The target is a TOG domain-containing protein from Passeriformes, possibly a single domain of it.

Target sequence: MPQLAPLLEAQRHLSPEVVERYALPVLWSFLENKALPVRSSSVRTVATKLASALYEVMGTKLKKCAASKPPRVQENLSNILGR

Starting antibody Fv, with the heavy and light chains each numbered sequentially: VH: QVQLQESGPGLVKPSETLSLTCTVSGGSSLSKYQVLGWIRQPPGKGLEWIGSILIGVEATYNPSLKSRVTISVDTSKNQFSLKMNSMTAADTAVYYCARGPSKSDLPPGSRSGINFLYWGQGTLVTVSS VL: QSALTQPPSVSGAPGQRVAISCTGSSANIGAGDYVHWYQQLPRTAPKLLIYGNSNRASGVPDRFSGSQSGTSASLVITGLQPEDEADYFCQSNESSTPYVVFGTGTKVTVL

Predicted complex (target, then binder):
């Protein structure tokens, strides 16, 4: 399971766009996880934290990056962010 | 000035494993959150990305090569390596190691994207038929 | 992994302007992935010229410029000089990932 802390710490050393490209596949992986709809699951907690951190940096571009992903991923992203 | 130098055999037999090492010198030592890559170029042809590693996070590989490629880092030696199994004549190429920029390599606030600022000289690897 | 498409060659006389296209898709350049450009002089390693669509790397003359629009990018060389004769490669990322994709390469010939 990918570690959230190293990805967040890398932001201090790399351009935000670089970190985004490493973080996005991790987010997609969590958004496809069967446990994601379980509101109190650890998968949902991690996905929410990662998605919120990415949204703070990317804004609406995050949804644009998601447009090429399966409908389930897009729906789960919108659900987590409330957007 | 950061310098990268590839080392390893120039000749590999078909079906055998290529092992290359890149030694980093002349600048900041290898450390977490640097991006390092391997790129190859068959003679007279274009550039092909083999894979990269973000130190302390993950390695990523070209999907067409992923099953036979491993990239590793030894920060204590300031070296990173490429291992490629099952070599064939199609793998004959010049092999480059490369390193992406950190924030300090660029003007403040720059939006760099993923690229390779520092390159080794390249080493020709020939796979004998 | 699809390569980005570049013309195989372009040419110009000294002092003229040449442009090199880099054509991608909605899954890379069109998804907002940056385009970078490398110059490769004969028998040498590639050298970063342009990063982040339009920023010149340190020491690169201002006669080199880059731009991006839609699913394509362009490198323009004005005031073409004999030392500009080289291969030029664009580079971006696949599907908003860290996967690196190079262009097919363009040989610039100075007449």
């Amino acid at each position: 399971m990918p570690q959230l802390a190293p990805l967040l710490e890398a932001q201090r050393h790399l351009s935000p766009e670089v970190v985004e490209r490493y973080a996005l596949p991790v987010l997609w992986s969590f958004l496809e996880n069967k446990a994601l709809p379980v509101r109190s699951s650890s998968v949902r907690t991690v996905a929410t934290k990662l998605a919120s951190a990415l949204y703070e940096v990317m804004g609406t571009k995050l949804k644009k990056c998601a447009a090429s992903k399966p409908p389930r991923v897009q729906e789960n992203l919108s659900n987590i962010l409330g957007r | 000035q950061v310098q990268l130098q590839e080392s390893g055999p120039g000749l590999v037999k078909p079906s055998e494993t290529l092992s290359l090492t890149c030694t980093v010198s002349g600048g900041s030592s290898l450390s977490k959150y640097q991006v390092l890559g391997w790129i190859r170029q068959p003679p007279g042809k274009g550039l092909e990305w083999i894979g990269s590693i973000l130190i302390g996070v993950e390695a990523t590989y070209n999907p067409s090569l992923k099953s036979r490629v491993t990239i590793s880092v030894d920060t204590s030696k300031n070296q990173f390596s490429l291992k490629m199994n099952s070599m064939t004549a199609a793998d004959t190429a010049v092999y480059y190691c490369a390193r992406g920029p950190s924030k300090s390599d660029l003007p403040p606030g720059s939006r760099s994207g993923i690229n390779f600022l520092y390159w080794g000289q390249g080493t020709l690897v020939t796979v004998s038929s | 992994q699809s390569a980005l498409t570049q013309p195989p060659s372009v040419s110009g006389a000294p002092g003229q302007r040449v442009a090199i296209s880099c054509t991608g898709s909605s899954a890379n350049i069109g998804a907002g992935d940056y385009v970078h450009w490398y110059q490769q002089l004969p028998r040498t390693a590639p050298k970063l010229l342009i990063y982040g669509n339009s920023n010149r790397a340190s020491g690169v003359p201002d006669r080199f410029s880059g731009s991006q629009s839609g699913t394509s990018a362009s490198l323009v060389i004005t005031g073409l000089q004999p030392e500009d004769e080289a291969d030029y490669f664009c580079q971006s990322n696949e599907s908003s990932t860290p996967y690196v994709v190079f262009g097919t390469g363009t040989k610039v010939t100075v007449l």

All structures and outcomes here are computed predictions, and none has been confirmed by experiment.

## Trial 1: light position 33

The light-chain swap p.Asp33Tyr, in CDR-L1, was predicted to be severely damaging. Asp33 had formed a salt bridge with the target's Arg21, whereas the variant could not be placed reliably on the target. Tyrosine removed the negative charge and added a bulky ring, and this trial could not tell which mattered more. The starting design remained the template, the best design so far.

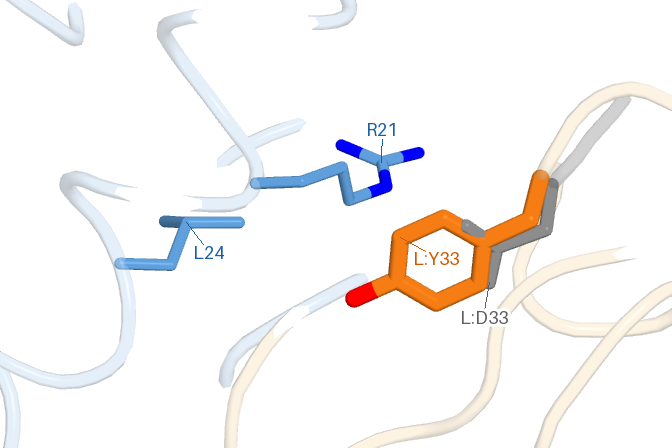
Light p.Asp33Tyr laid onto the template's pose near target Arg21 and Leu24, with the old side chain gray, the new one orange and target residues blue. In every panel, a dashed line is a polar contact in that particular model; some don't hold up in repeat predictions, and the text doesn't count them.

## Trial 2: heavy position 58

In CDR-H2, heavy p.Glu58Tyr was predicted to be advantageous. Glu58 had simply rested against the target's Tyr22. The new tyrosine kept that contact, hydrogen-bonded to the backbone of Tyr22 and reached target Val26. A ring tipped with a hydroxyl probably suited this largely nonpolar patch better than a carboxylate did. The variant became the template.

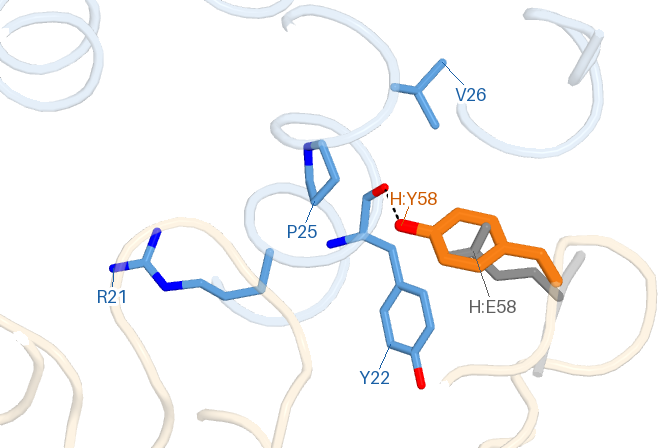
Heavy p.Glu58Tyr beside target Arg21, Tyr22, Pro25 and Val26.

## Trial 3: heavy positions 58 and 112

Combining heavy p.Tyr58Ser with heavy p.Ser112Leu, in CDR-H3, was predicted to be highly damaging. In the template, Tyr58 engaged target Tyr22 and Val26, while Ser112 hydrogen-bonded to target Ser15. The variant had no dependable binding mode. Serine lacks tyrosine's reach and leucine lacks serine's hydroxyl, so either swap could have been responsible. Neither was kept.

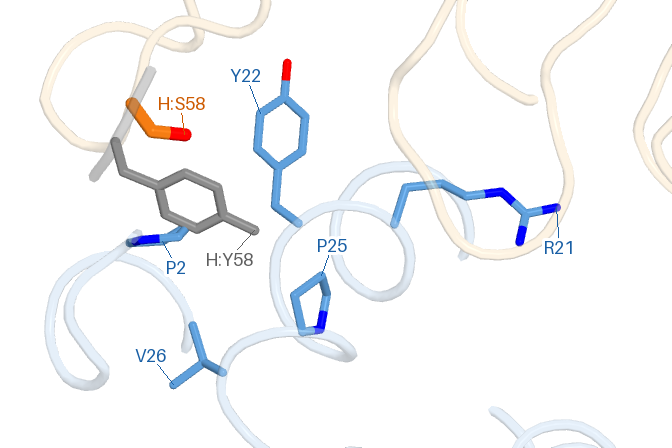
Heavy p.Tyr58Ser with target Pro2, Arg21, Tyr22, Pro25 and Val26.

## Trial 4: heavy position 106 and light position 34

Heavy p.Leu106Glu and light p.Tyr34Leu together were predicted to be tolerated, with little net change. Leu106, in CDR-H3, had made no consistent contact, and glutamate there only grazed target Ser15. In CDR-L1, Leu34 still lay against target Glu17 but could not supply the hydrogen bond that Tyr34 had. That bond seemed dispensable, although the two swaps might have offset each other. The template was unchanged.

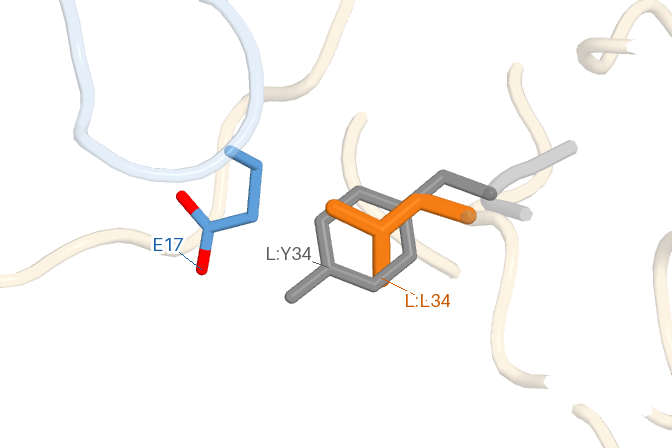
Light p.Tyr34Leu next to target Glu17.

## Trial 5: heavy position 114

The prediction for heavy p.Ile114Glu, in CDR-H3, was that it would be damaging. Ile114 had nestled against target Val18, Arg21 and Tyr22. Glutamate traded that fit for a hydrogen bond to Tyr22, and light Asn93 came into contact with Arg21. These gains apparently could not pay for putting a charge where a hydrophobic side chain had fitted. Ile114 stayed.

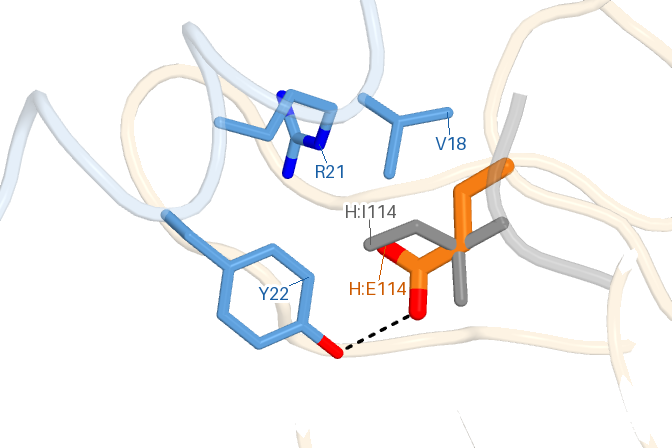
Heavy p.Ile114Glu among target Val18, Arg21 and Tyr22.

## Trial 6: heavy position 58

Heavy p.Tyr58Thr was predicted to be damaging. Threonine touched target Pro2 and Tyr22, but gave up the Val26 contact and the hydrogen bond to the Tyr22 backbone. Elsewhere, target Glu17 gained a hydrogen bond from the backbone of heavy Gly113 and lost the one from light Tyr34. Threonine has a hydroxyl too, but probably holds it too close to the main chain to stand in for tyrosine's. The swap was dropped.

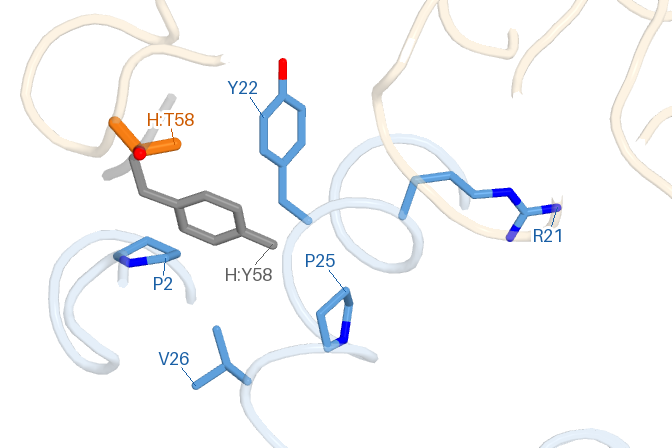
Heavy p.Tyr58Thr with target Pro2, Arg21, Tyr22, Pro25 and Val26.

## Trial 7: light position 34

Light p.Tyr34Lys was predicted to be tolerated, performing about as well as the template. Like leucine earlier, lysine stayed against target Glu17 without retaining the hydrogen bond. Opposite charges might have been expected to pair up, but no salt bridge appeared. The position seemed to accept quite different side chains, and the template kept Tyr34.

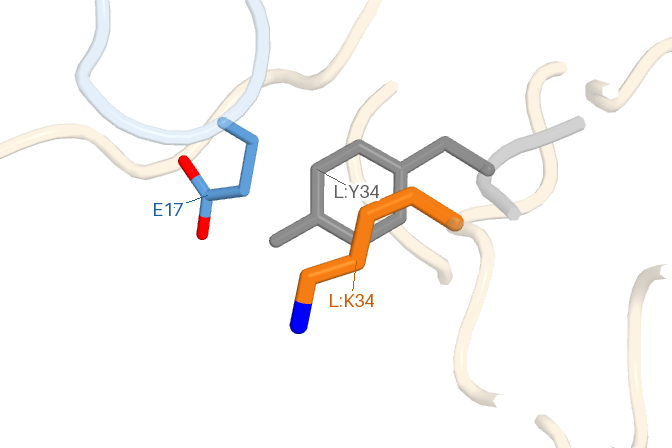
Light p.Tyr34Lys next to target Glu17.

## Trial 8: heavy position 35 and light position 98

A pairing of heavy p.Val35Ser and light p.Pro98Phe was predicted to be severely damaging. Val35, in CDR-H1, had touched target Leu14, and Pro98, in CDR-L3, had sat against target Arg21 and Tyr22. The variant's position on the target was too uncertain to read new contacts from. Serine may have weakened a hydrophobic contact, or phenylalanine may have crowded the target and altered a loop shaped by proline. Both were set aside.

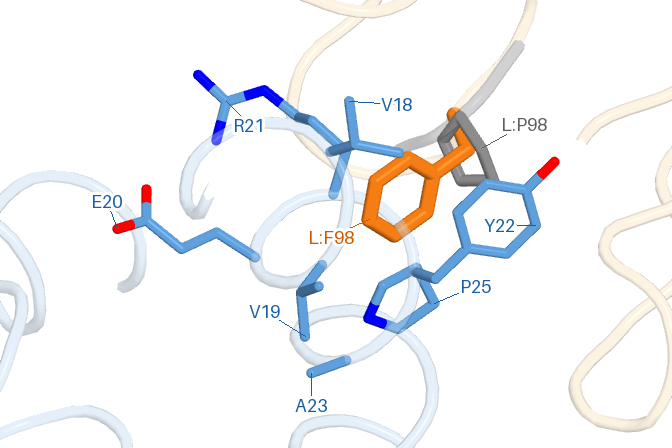
Light p.Pro98Phe overlaid on the template's pose, with target Val18, Val19, Glu20, Arg21, Tyr22, Ala23 and Pro25.

## Trial 9: heavy position 102

In CDR-H3, heavy p.Ser102Ala was predicted to be tolerated and essentially neutral. Serine and alanine both just brushed target His13, which suggested that the hydroxyl contributed little. The template stayed as it was.

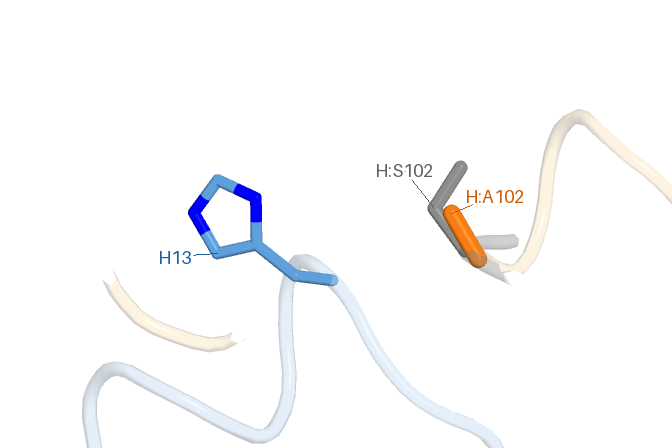
Heavy p.Ser102Ala near target His13.

## Trial 10: heavy positions 54 and 106

Heavy p.Leu54Gln with heavy p.Leu106Thr was predicted to be very damaging. Leu54, in CDR-H2, had lain against target Leu14 and Tyr22, while Leu106 had no lasting contact. No trustworthy complex emerged for the variant. A polar amide on that hydrophobic patch was the likelier cause, since position 106 had already accepted glutamate, but the swaps were not separated here. Neither was carried forward.

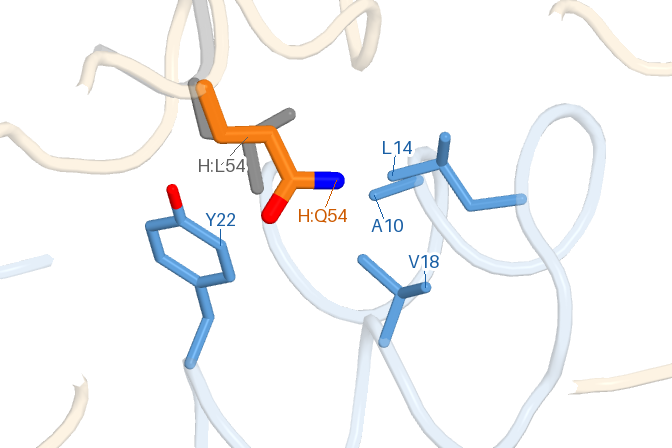
Heavy p.Leu54Gln superimposed on the template's pose, with target Ala10, Leu14, Val18 and Tyr22.

## Trial 11: heavy position 58

Another swap in CDR-H2, heavy p.Tyr58Ile, was predicted to be damaging. Isoleucine touched target Met1, Pro2 and Tyr22, but like threonine it missed Val26 and made no hydrogen bond to the Tyr22 backbone. Hydrophobicity alone thus seemed insufficient without tyrosine's long ring and terminal hydroxyl. Tyr58 was retained.

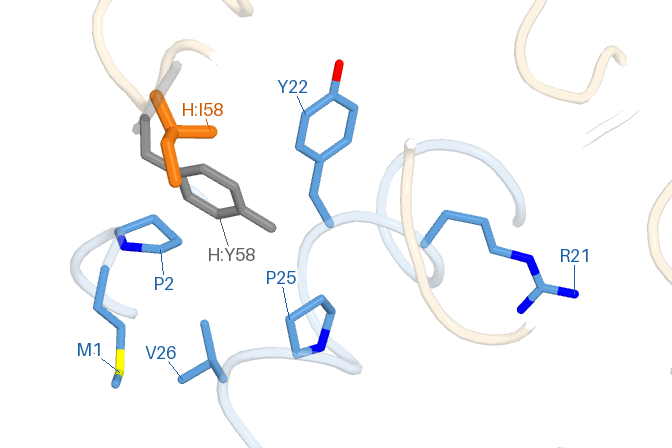
Heavy p.Tyr58Ile with target Met1, Pro2, Arg21, Tyr22, Pro25 and Val26.

## Trial 12: heavy position 108

Heavy p.Pro108Ser was predicted to be tolerated, leaving things much as they were. Neither residue made regular contact with the target from this part of CDR-H3, and proline's rigidity did not appear to be needed. The swap was not adopted.

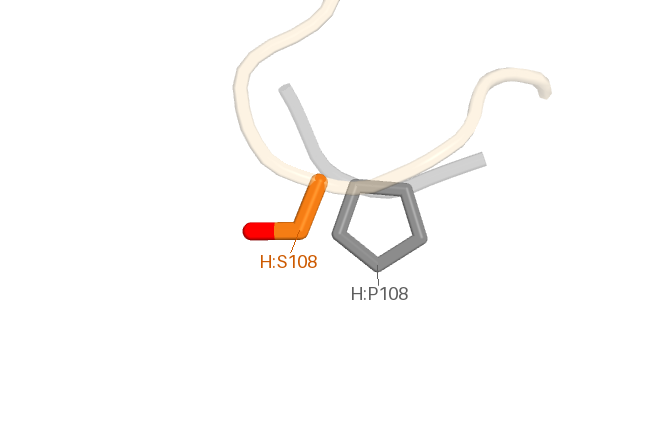
Heavy p.Pro108Ser, with no target residue close enough to be drawn.

## Trial 13: heavy position 102 and light position 96

Together, heavy p.Ser102Gly and light p.Ser96Gln were predicted to be advantageous. Gly102 only skimmed target His13, as serine had. In CDR-L3, Ser96 had been in faint contact with target Arg21, Leu24 and Cys65. The longer glutamine settled against Leu24 and Cys65, and hydrogen-bonded to Trp28, Ser68 and the Cys65 backbone.

Elsewhere, the backbone of heavy Gly113 gained a hydrogen bond to target Glu17, light Tyr34 lost its own, and heavy Ile114 slipped away from target Tyr22. The contacts pointed to glutamine, whose amide can both donate and accept hydrogen bonds, but glycine might also have helped by changing the loop's flexibility. Both swaps entered the template.

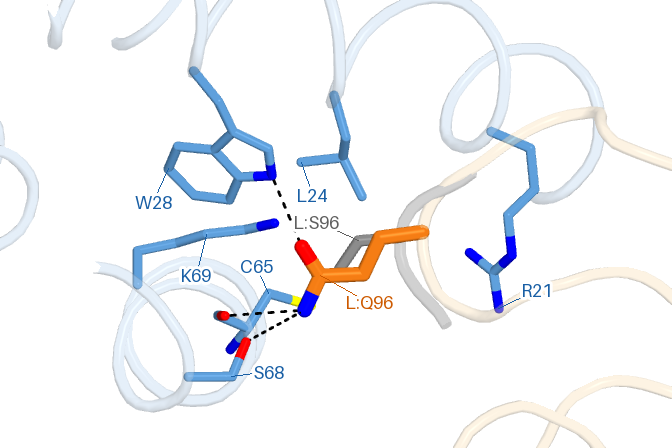
Light p.Ser96Gln with target Arg21, Leu24, Trp28, Cys65, Ser68 and Lys69.

## Trial 14: light position 33

Light p.Asp33Ser was predicted to be advantageous. The salt bridge to target Arg21 gave way to a hydrogen bond from serine, and the backbone of light Glu94 also bonded to Arg21. Heavy Ile114 regained target Tyr22, while the backbone of heavy Ser112 lost a hydrogen bond to target Glu17.

A negative charge was therefore not required in this template. A small polar residue may have let Arg21 settle against the light chain, which would also fit bulk having been the trouble with tyrosine in trial 1. This variant became the template.

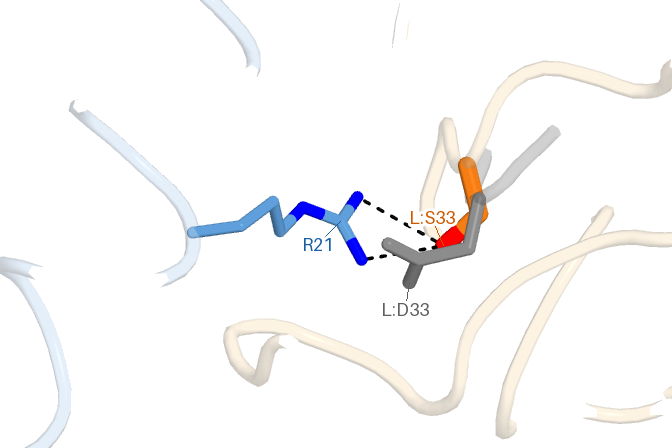
Light p.Asp33Ser beside target Arg21.

## Trial 15: heavy position 54

On its own, heavy p.Leu54Thr was predicted to be severely damaging. Leu54 leaned on target Tyr22 in this template, and with threonine there was no convincing placement of the antibody. Both threonine and the earlier glutamine are more polar than leucine and differently shaped, suggesting that this spot needed a well-fitting hydrophobic side chain. Leu54 stayed.

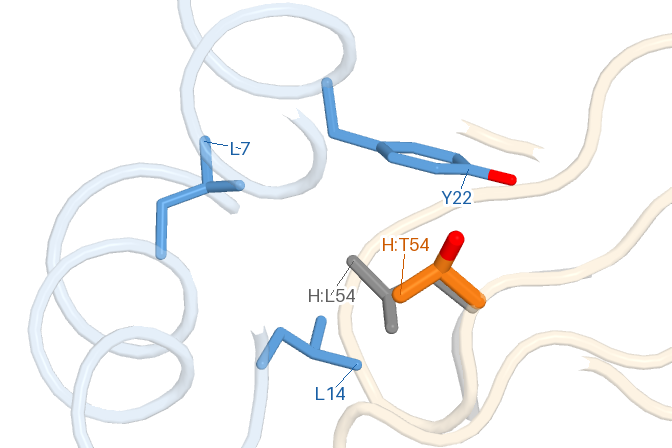
Heavy p.Leu54Thr laid onto the template's pose, with target Leu7, Leu14 and Tyr22.

## Trial 16: heavy position 103 and light position 96

The combination of heavy p.Lys103Val and light p.Gln96Leu was predicted to be highly damaging. Lys103, in CDR-H3, had lain along target His13 and Leu14, hydrogen-bonding to the Gln11 backbone and, through its own backbone, to that of His13. Gln96 had touched target Leu24 and Cys65 and bonded to Trp28 and the Cys65 backbone. The variant could not be positioned with any certainty. Neither valine nor leucine can form side-chain hydrogen bonds, so either swap might have removed an anchor. Both were discarded.

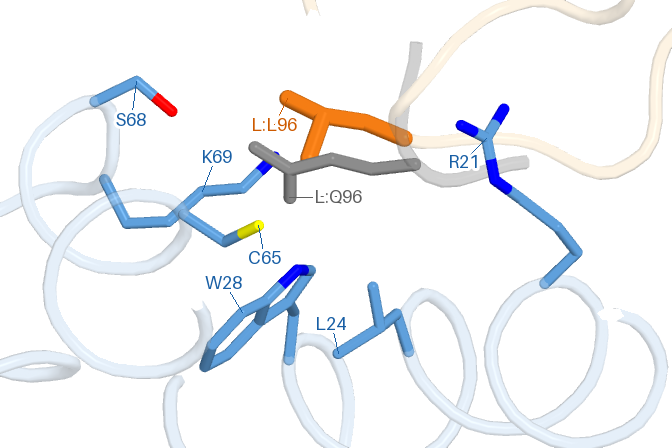
Light p.Gln96Leu overlaid on the template's pose, with target Arg21, Leu24, Trp28, Cys65, Ser68 and Lys69.

## The final design

The best design overall came from trial 14 and carried heavy p.Glu58Tyr and p.Ser102Gly with light p.Asp33Ser and p.Ser96Gln. It was predicted to be far better than the start, with a confidently modelled interface.

Final sequence: VH: QVQLQESGPGLVKPSETLSLTCTVSGGSSLSKYQVLGWIRQPPGKGLEWIGSILIGVYATYNPSLKSRVTISVDTSKNQFSLKMNSMTAADTAVYYCARGPGKSDLPPGSRSGINFLYWGQGTLVTVSS VL: QSALTQPPSVSGAPGQRVAISCTGSSANIGAGSYVHWYQQLPRTAPKLLIYGNSNRASGVPDRFSGSQSGTSASLVITGLQPEDEADYFCQSNESQTPYVVFGTGTKVTVL

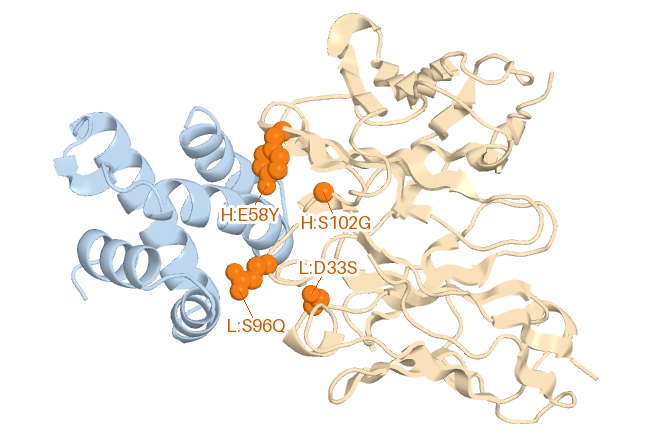
The whole final complex, with the target pale blue, the binder pale orange and the side chains that differ from the start as orange spheres.

## What this target wants

The predictions favored close nonpolar contact around target Tyr22, from leucine at heavy 54, isoleucine at heavy 114 and tyrosine at heavy 58, which also bonded to the target's backbone. At light 33 they favored a small polar partner for target Arg21, with serine preferred to aspartate.

Support for other positions came only from paired swaps. Glutamine at light 96 reached target Trp28 and Cys65, proline at light 98 met Arg21 and Tyr22, lysine at heavy 103 held the loop around His13, and serine at heavy 112 bonded to Ser15. Heavy Tyr33 and Val57 covered the target's first helix but were never varied. Light 34 and heavy 102, 106 and 108 appeared more forgiving.

The changes to avoid, according to these predictions, were polar residues at heavy 54, a negative charge at heavy 114, shorter side chains at heavy 58 and a bulky ring at light 33.